# Recognizing an acidic, aromatic site on a DNA glycosylase

A surface that mixes carboxylates with aromatic rings poses a double problem: the rings offer area to bury, while the neighboring charges resist losing their water unless given polar partners. An antibody Fv faced such a surface on the G:T/U-mismatch repair DNA glycosylase of Mucilaginibacter. The structures and outcomes described here were all computed, not measured.

Target: MNPIHTPRPTIEWKAQLDDGSDFYTEEAIAESDKLIDNYLSALQVATNEYAMWKAIETAVKAFDQLNMDHDYFIETTEREDLAAYIQKAAEAAGLFYDGDVTEEWREEW

Starting design: VH: QVQLKESGPGLVAPSQSLSITCTVSGFSITKYYANWVRQPPEKGLEWLGMIKRRGTTEYNSALKSRLSITKDNSKSQVFLKMNSLQTDDTARYYCAMWTFLEEEPYWGQGTLVTVSA VL: NIMMTQSPSSLAVSAGEKVTMSCKSSQSLRNNNINNDRLAWYQQKPGQSPKLLIYWASIRYSGVPDRFTGSGSGTDFTLTINSVQTEDLAVYYCHQWYRGSTFGGGTKLEIK

Backbone model:
Amino acid sequence: MNPIHTPRPTIEWKAQLDDGSDFYTEEAIAESDKLIDNYLSALQVATNEYAMWKAIETAVKAFDQLNMDHDYFIETTEREDLAAYIQKAAEAAGLFYDGDVTEEWREEW
Amino acid sequence: QVQLKESGPGLVAPSQSLSITCTVSGFSITKYYANWVRQPPEKGLEWLGMIKRRGTTEYNSALKSRLSITKDNSKSQVFLKMNSLQTDDTARYYCAMWTFLEEEPYWGQGTLVTVSA
Amino acid sequence: NIMMTQSPSSLAVSAGEKVTMSCKSSQSLRNNNINNDRLAWYQQKPGQSPKLLIYWASIRYSGVPDRFTGSGSGTDFTLTINSVQTEDLAVYYCHQWYRGSTFGGGTKLEIK
Repeated sequence: MNPIHTPRPTIEWKAQLDDGSDFYTEEAIAESDKLIDNYLSALQVATNEYAMWKAIETAVKAFDQLNMDHDYFIETTEREDLAAYIQKAAEAAGLFYDGDVTEEWREEW
Repeated sequence: QVQLKESGPGLVAPSQSLSITCTVSGFSITKYYANWVRQPPEKGLEWLGMIKRRGTTEYNSALKSRLSITKDNSKSQVFLKMNSLQTDDTARYYCAMWTFLEEEPYWGQGTLVTVSA
Repeated sequence: NIMMTQSPSSLAVSAGEKVTMSCKSSQSLRNNNINNDRLAWYQQKPGQSPKLLIYWASIRYSGVPDRFTGSGSGTDFTLTINSVQTEDLAVYYCHQWYRGSTFGGGTKLEIK
């Protein structure tokens, strides 16, 4: 798996929280980082395209639940940044797709 | 218990249109690509077309001008319309569901459509 | 449409024998430079609807016996049954979902 040079969206969310934003919480950010860690770990061990898609599906569904649990804080900007990050990580693992890789499973963000 | 049930006319006259309804129970169709596949007697499977989870359709290019696939997620129903039937359109018509990744395939038992004068 | 060509059209073997059958696509079913192709194998027993055996060229579907093996990539794919059982009497279809969907013409397996 190639290095991922795009920073996690949670880095910016944390910066805004530290600047006094009420939009994010420490809990939402911590849980988001855990989901991203799980996603990257799944991509690291994936040996084929099917396994990479399953990692994407799992991550997207987990963020559905996280968004529901945290007052739907993932809005347009957060969604775009998160979807782009998930896709960049998949590309670093060797999966290229013309379209939004998250669209097939995204229900709540 | 999962079930896909095709309901169609049985007998159709040449040049008429075919309408078949697939009614699904036991799972939500919102996550699946819904497909129509036919099989003439003693012959192989022929894919007709599909409707994707968000409503985009794709059709077998040889049949595209005669086909229309729609769905109603709230009623768990998928619809096939096929125009200008001829006797070589006689076949068992199946609805089939699978995901973007070809997972969890579900097939109905099929309904026989005979095209005869 | 991507064309799918299966061979042989039929074959007969004794129980316990190894069987191979071929599926060729008119264009590559591989979108990326990583493993797996968008190719499946279905089994259709007499009077039944098709059942998935293999997807992504080589992954056995849940509940499928390990005597069924899918292999190949790009345009050339093989289904192997390592020790044929009497219940394997069926027509076997390859299926692509890379662009739209196409089934091959089928290979009929008979048991002597």

Numbering runs sequentially along each chain. In the starting design, VL lay against target residues T47 to W53 and G94 to F96. VH reached the target's Y50, W53 and Y97, and its acidic loop from E103 to E107. Each variant was made from, and compared with, the best design so far, called the incumbent.

## 1. VL W56N

The predicted effect of VL W56N on binding was severely detrimental. The tryptophan had rested against target E49, Y50 and W53, and with asparagine the Fv could not be placed reliably. A small polar amide probably could not replace the broad face of the indole. The starting design remained the incumbent.

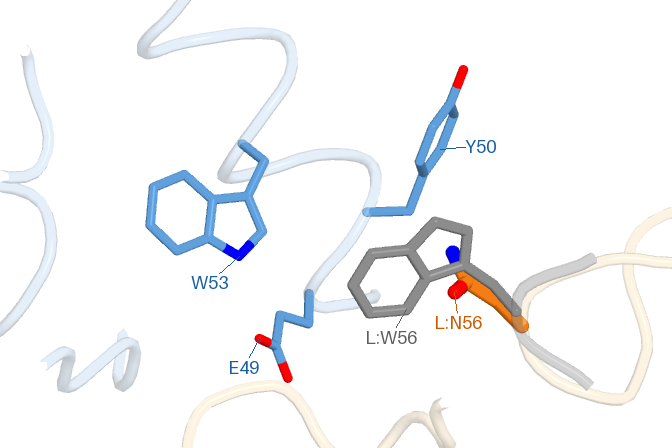
VL W56N is overlaid on the earlier pose near target E49, Y50 and W53, with the old side chain gray, the new one orange and target residues blue. Dashes in these pictures mark polar contacts in a single prediction; some don't hold up in repeat predictions, and the text doesn't count them.

## 2. VL Y55V

VL Y55V, placed in the incumbent, seemed unfavorable to modelled binding and was dropped. This framework tyrosine had both leaned on target Y50 and hydrogen-bonded to it. Valine made no lasting contact, presumably being too short to reach. Elsewhere, VL I34 lost target L95, while VH R53 gained a hydrogen bond to the backbone of target E103.

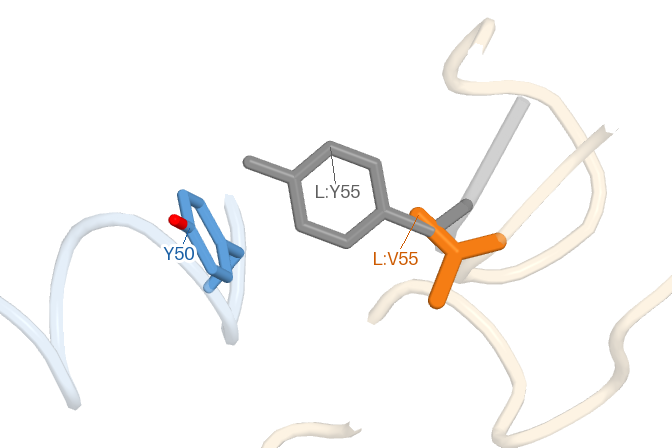
VL Y55V is shown beside target Y50.

## 3. VH F100N

Once VH F100N was introduced, the predicted interaction weakened sharply. The CDR-H3 phenylalanine had nestled among target W53, Y97, E104 and W105, and the variant had no dependable binding geometry. This largely aromatic niche probably offered an amide little in return for shedding its water. Phenylalanine stayed.

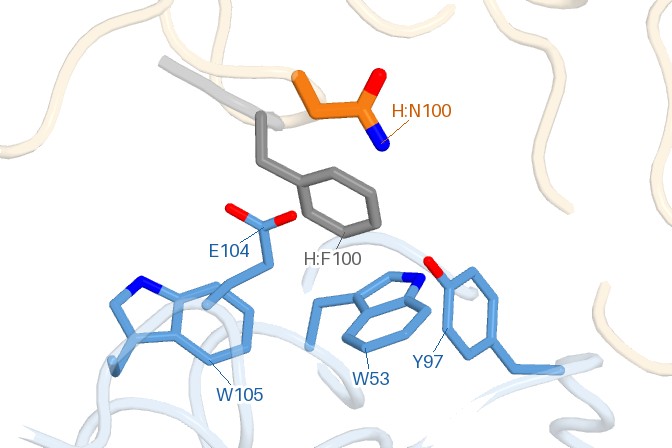
VH F100N is overlaid on the earlier pose among target W53, Y97, E104 and W105.

## 4. VL N36T

The computed effect of VL N36T on binding was neutral, and it was not adopted. The CDR-L1 asparagine had touched target N48 and hydrogen-bonded to the target backbone at E49 and Y50. Threonine kept only the bond to E49. VL N31 gained a hydrogen bond to that same glutamate as VL N35 lost one, suggesting a network able to rearrange at little cost.

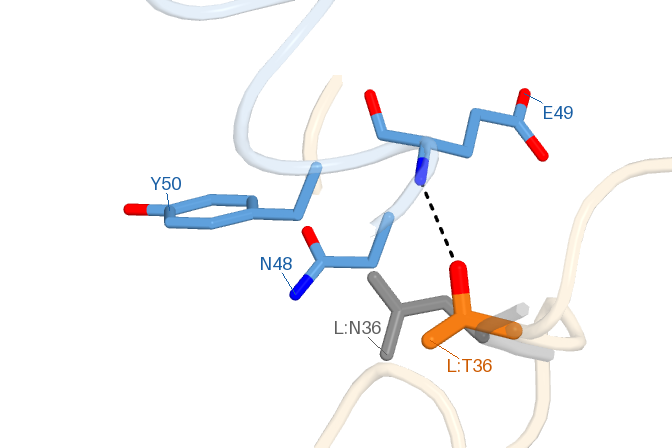
VL N36T is shown with target N48, E49 and Y50.

## 5. VH Y33R, VL I34L and VL N35S

For VH Y33R with VL I34L and N35S, binding was expected to rise, and this variant became the incumbent. In CDR-H1, arginine replaced the tyrosine's hydrogen bond and packing against target E104 with a salt bridge. VL L34 touched target E49, M52, G94 and L95, as isoleucine had. VL S35 gave up target T47 and N48 but kept the main-chain hydrogen bond with E49.

New hydrogen bonds also joined VH R53 to the backbone of target E103, and VL N31 to target E49. Charge pairing was a plausible source of the gain, but none of the mutations was tested alone.

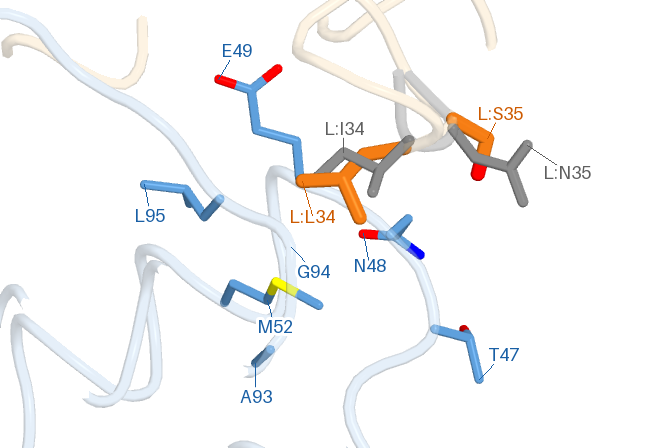
VL I34L and N35S are shown near target T47, N48, E49, M52, G94 and L95.

## 6. VL Y55W

The effect of VL Y55W on predicted binding was detrimental. Tryptophan still lay against target Y50 but lacked the tyrosine's hydrogen bond. Aromatic character alone was apparently insufficient, whether because the bulkier ring fitted less well or because the hydroxyl was gone. Tyrosine was retained.

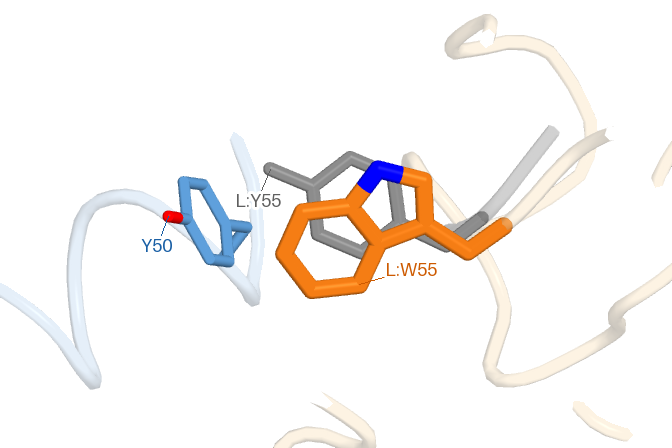
VL Y55W is shown beside target Y50.

## 7. VL N31Q and VL N36I

Together, VL N31Q and N36I appeared unfavorable to computed binding, and neither was kept. Glutamine preserved packing against target E49 and a hydrogen bond to the backbone of target F96, but lost the hydrogen bond to E49. Isoleucine touched target N48, as the incumbent's asparagine did.

Their neighbors also changed: VL N32 and S35 lost hydrogen bonds to the target backbone at G94 and E49, respectively, and VL L34 parted from target L95. The pair may have unsettled CDR-L1 as a whole.

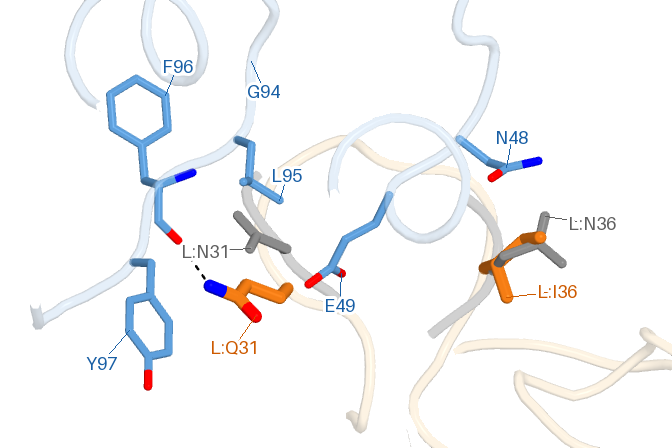
VL N31Q and N36I are shown with target N48, E49 and G94 to Y97.

## 8. VH L101Y, VL R38L and VL Y55M

With VH L101Y, VL R38L and VL Y55M introduced, the modelled interaction weakened greatly. VH L101 had fitted against target Y50, W53 and W105, VL R38 had formed a salt bridge with target E49, and VL Y55 had engaged target Y50. No trustworthy complex emerged for the variant. Crowding, lost charge pairing and lost ring contact were all possible causes. The incumbent stood.

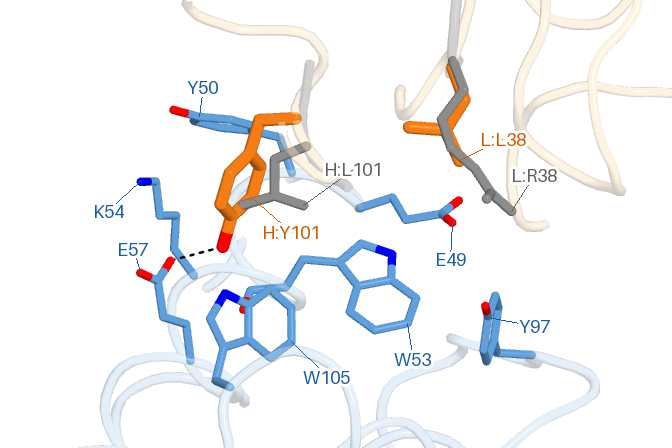
VH L101Y and VL R38L are shown with target residues including E49, Y50, W53 and W105.

## 9. VL R38G and VL Y55L

The predicted effect of VL R38G with Y55L on binding was negative, and both were discarded. Neither new residue held a steady contact, so the salt bridge to target E49 and the tyrosine's grip on target Y50 vanished together. VL S35 also lost its main-chain bond with E49. Since shortening VL Y55 had already been costly alone, the arginine's share remained uncertain.

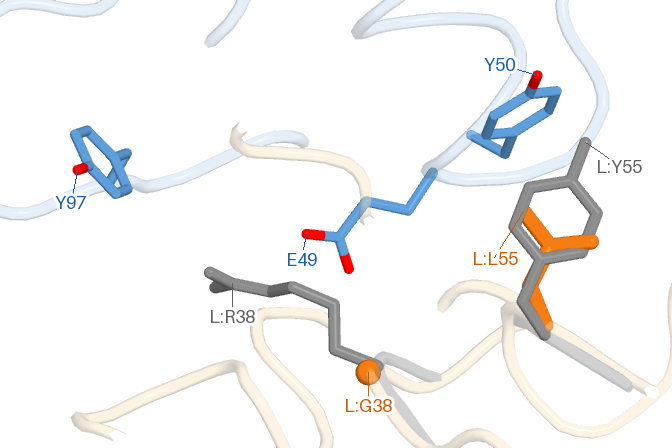
VL Y55L and R38G are shown near target E49, Y50 and Y97.

## 10. VL L34P

For VL L34P, binding was expected to fall. Leucine had covered target E49, M52, G94 and L95, whereas proline only grazed E49. VL N32 and S35 lost their hydrogen bonds to the target backbone. Proline's short, constrained ring probably both uncovered the patch and altered the loop's course. Leucine stayed.

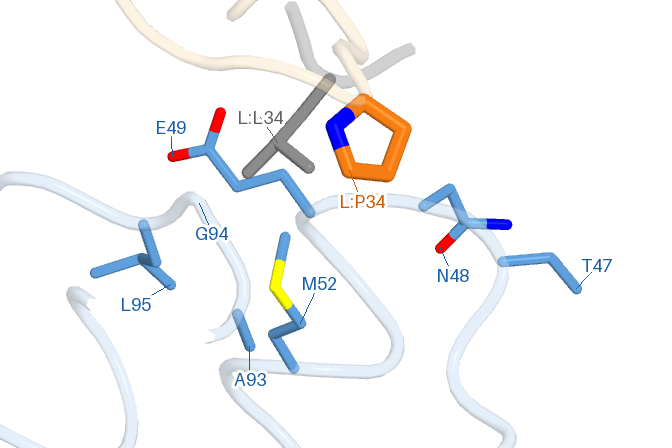
VL L34P is shown with target residues including E49, M52, G94 and L95.

## 11. VH R53N, VH R54F and VL L34R

The effect of VH R53N, VH R54F and VL L34R on computed binding was strongly detrimental, and the incumbent was unchanged. Both CDR-H2 arginines had hydrogen-bonded to the backbone of the target's acidic loop, and VH R53 had paired with target E107. The variant found no convincing orientation. It removed positive charge from an acidic region and put some at the leucine's largely nonpolar patch, either of which might have been responsible.

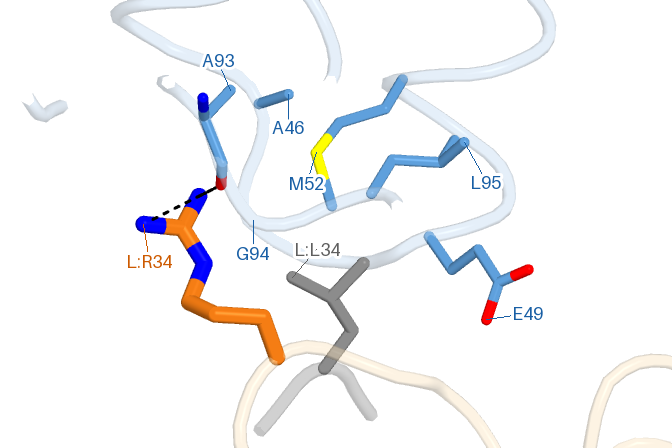
VL L34R is shown near target A46, E49, M52 and A93 to L95.

## 12. VH R54K

VH R54K seemed inconsequential for predicted binding and was not carried forward. Lysine lost the arginine's hydrogen bonds to the target backbone at E103 and R106, but still rested on E103 and sat near the like charge of R106. Those bonds apparently added little, and another long cationic side chain served about as well.

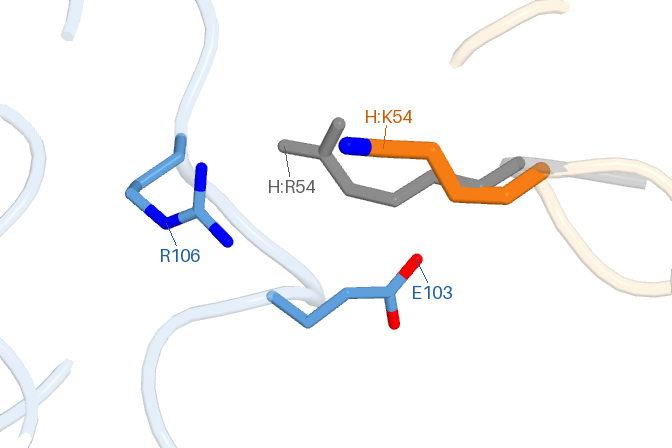
VH R54K is shown with target E103 and R106.

## 13. VL D37S

Once VL D37S was introduced, the predicted interaction strengthened, and the variant became the incumbent. The CDR-L1 aspartate had made no persistent target contact, and serine merely brushed target E49, so direct contacts did not explain the gain. Removing a negative charge near that glutamate may have eased repulsion.

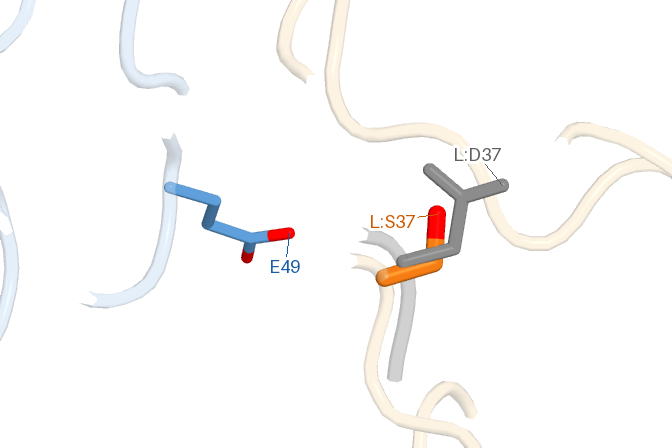
VL D37S is shown beside target E49.

## 14. VL R99S

The modelled effect of VL R99S on binding was neutral. Neither arginine nor serine at this CDR-L3 position engaged the target steadily, suggesting that a positive charge here was too remote to matter. The incumbent kept its arginine.

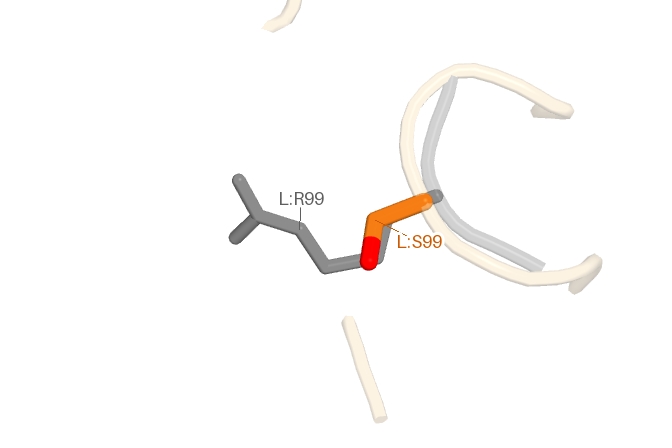
VL R99S is shown with no target residue close enough to be drawn.

## 15. VH F100Y and VL N31R

For VH F100Y with VL N31R, binding was expected to fall steeply, and the pair was rejected. Tyrosine kept target W53, Y97 and E104 but lost W105. Arginine formed a salt bridge with target E49, at the price of the asparagine's hydrogen bond there and its contacts with target F96.

Several CDR-L1 hydrogen bonds to the target backbone formed or shifted, while VH R53 lost its salt bridge to target E107 and VL W56 left target W53. The added hydroxyl, the longer arginine or both may have displaced the Fv.

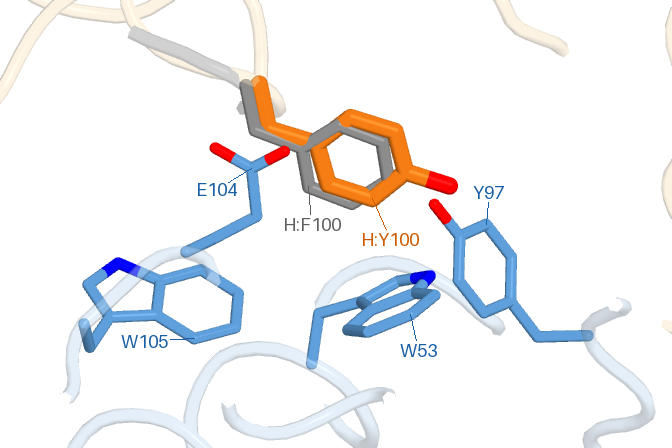
VH F100Y is shown among target W53, Y97, E104 and W105.

## 16. VL N32A, VL L34I and VL S35R

The combined effect of VL N32A, L34I and S35R on predicted binding was highly detrimental, and none was retained. Alanine still touched target F96 but could not make the asparagine's hydrogen bond to the backbone of target G94. Isoleucine kept the leucine's partners. Arginine lost the serine's main-chain bond with target E49 and found no substitute. The lost polar anchors offered a likelier explanation than the exchange of isomers, though neither was isolated.

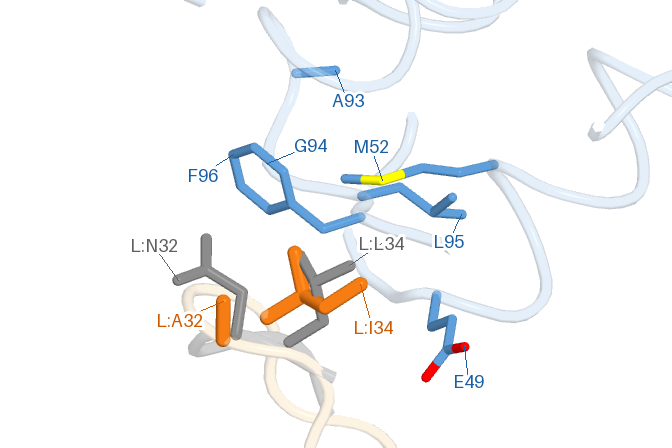
VL L34I and N32A are shown near target E49, M52 and A93 to F96.

## 17. VH R54G and VL L34I

In the incumbent, VH R54G with VL L34I seemed unfavorable to computed binding, and the pair was set aside. Glycine gave up the arginine's contacts with target E103 and R106, and VH R53 lost its bond to the backbone of target E103. Isoleucine kept the leucine's contacts and added target N48, while VL S35 and N36 gained hydrogen bonds. The loss therefore more plausibly arose in CDR-H2, where lysine had been tolerated but glycine left nothing to pack.

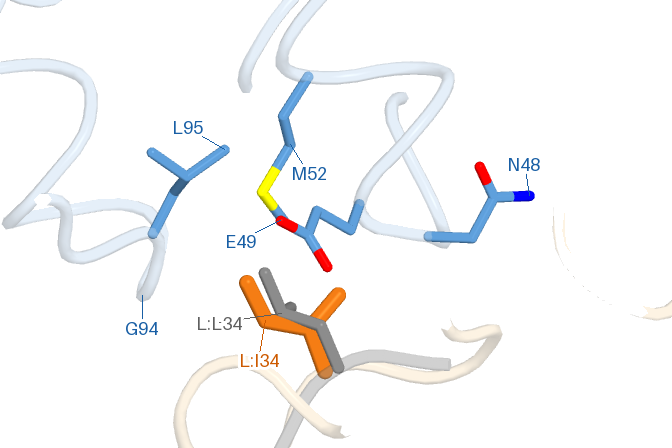
VL L34I is shown with target N48, E49, M52, G94 and L95.

## 18. VH E102M and VH P105N

Once VH E102M and P105N were introduced, the modelled interaction strengthened, and both were kept. Neither CDR-H3 position contacted the target steadily before or after, so the effect was presumably indirect, through reduced negative charge or altered loop shape. VH R33 gained a hydrogen bond to target Y97, and VH E103 settled against target Y50. VL Y55 still touched Y50 but lost its hydrogen bond, which was evidently dispensable in this setting.

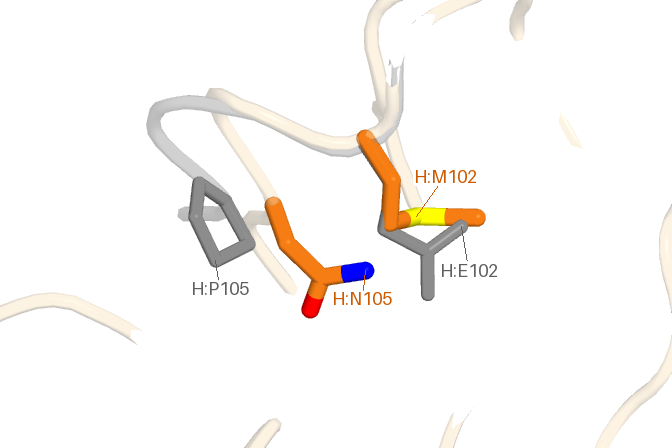
VH E102M and P105N are shown with no target residue near enough to be drawn.

## What the target asked of a binder

The best design carried VH Y33R, E102M and P105N with VL I34L, N35S and D37S. It was predicted to bind far better than the start, and its interface was modelled with confidence.

Final design: VH: QVQLKESGPGLVAPSQSLSITCTVSGFSITKYRANWVRQPPEKGLEWLGMIKRRGTTEYNSALKSRLSITKDNSKSQVFLKMNSLQTDDTARYYCAMWTFLMEENYWGQGTLVTVSA VL: NIMMTQSPSSLAVSAGEKVTMSCKSSQSLRNNNLSNSRLAWYQQKPGQSPKLLIYWASIRYSGVPDRFTGSGSGTDFTLTINSVQTEDLAVYYCHQWYRGSTFGGGTKLEIK

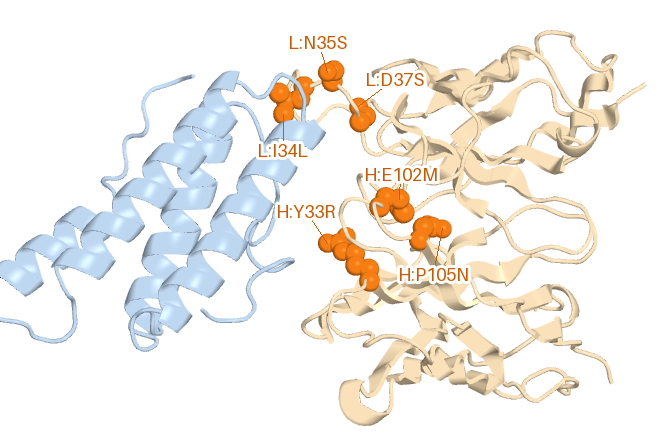
The whole final complex is shown with the target pale blue, the binder pale orange and the side chains that differ from the start as orange spheres.

The predictions favored a closely fitted hydrophobic core. VH F100 and VL W56 had the clearest support, since asparagine at either was very costly. VL position 55 preferred tyrosine to both valine and tryptophan. Leucine suited VL position 34, over target M52 and L95, and VH L101 lay among the target's rings, although it was never varied alone.

Around that core, the predictions favored positive residues facing the target's glutamates: VH R33 at E104, VH R53 at E107, arginine or lysine at VH position 54 beside E103, and VL R38 at E49. They also favored small polar residues at VL positions 31, 32 and 35, where CDR-L1 bonded to the target backbone. Most of this evidence came from combined mutations, but serine's advantage over aspartate at VL position 37 stood on its own.

Every accepted variant shifted the binder's net charge in the positive direction, yet variants that included arginine at VL position 31, 34 or 35 fared much worse. The predictions thus favored removing acidic residues that had no target partner, while avoiding small polar replacements in the aromatic core, proline at VL position 34, and bulky charges along the contact face of CDR-L1.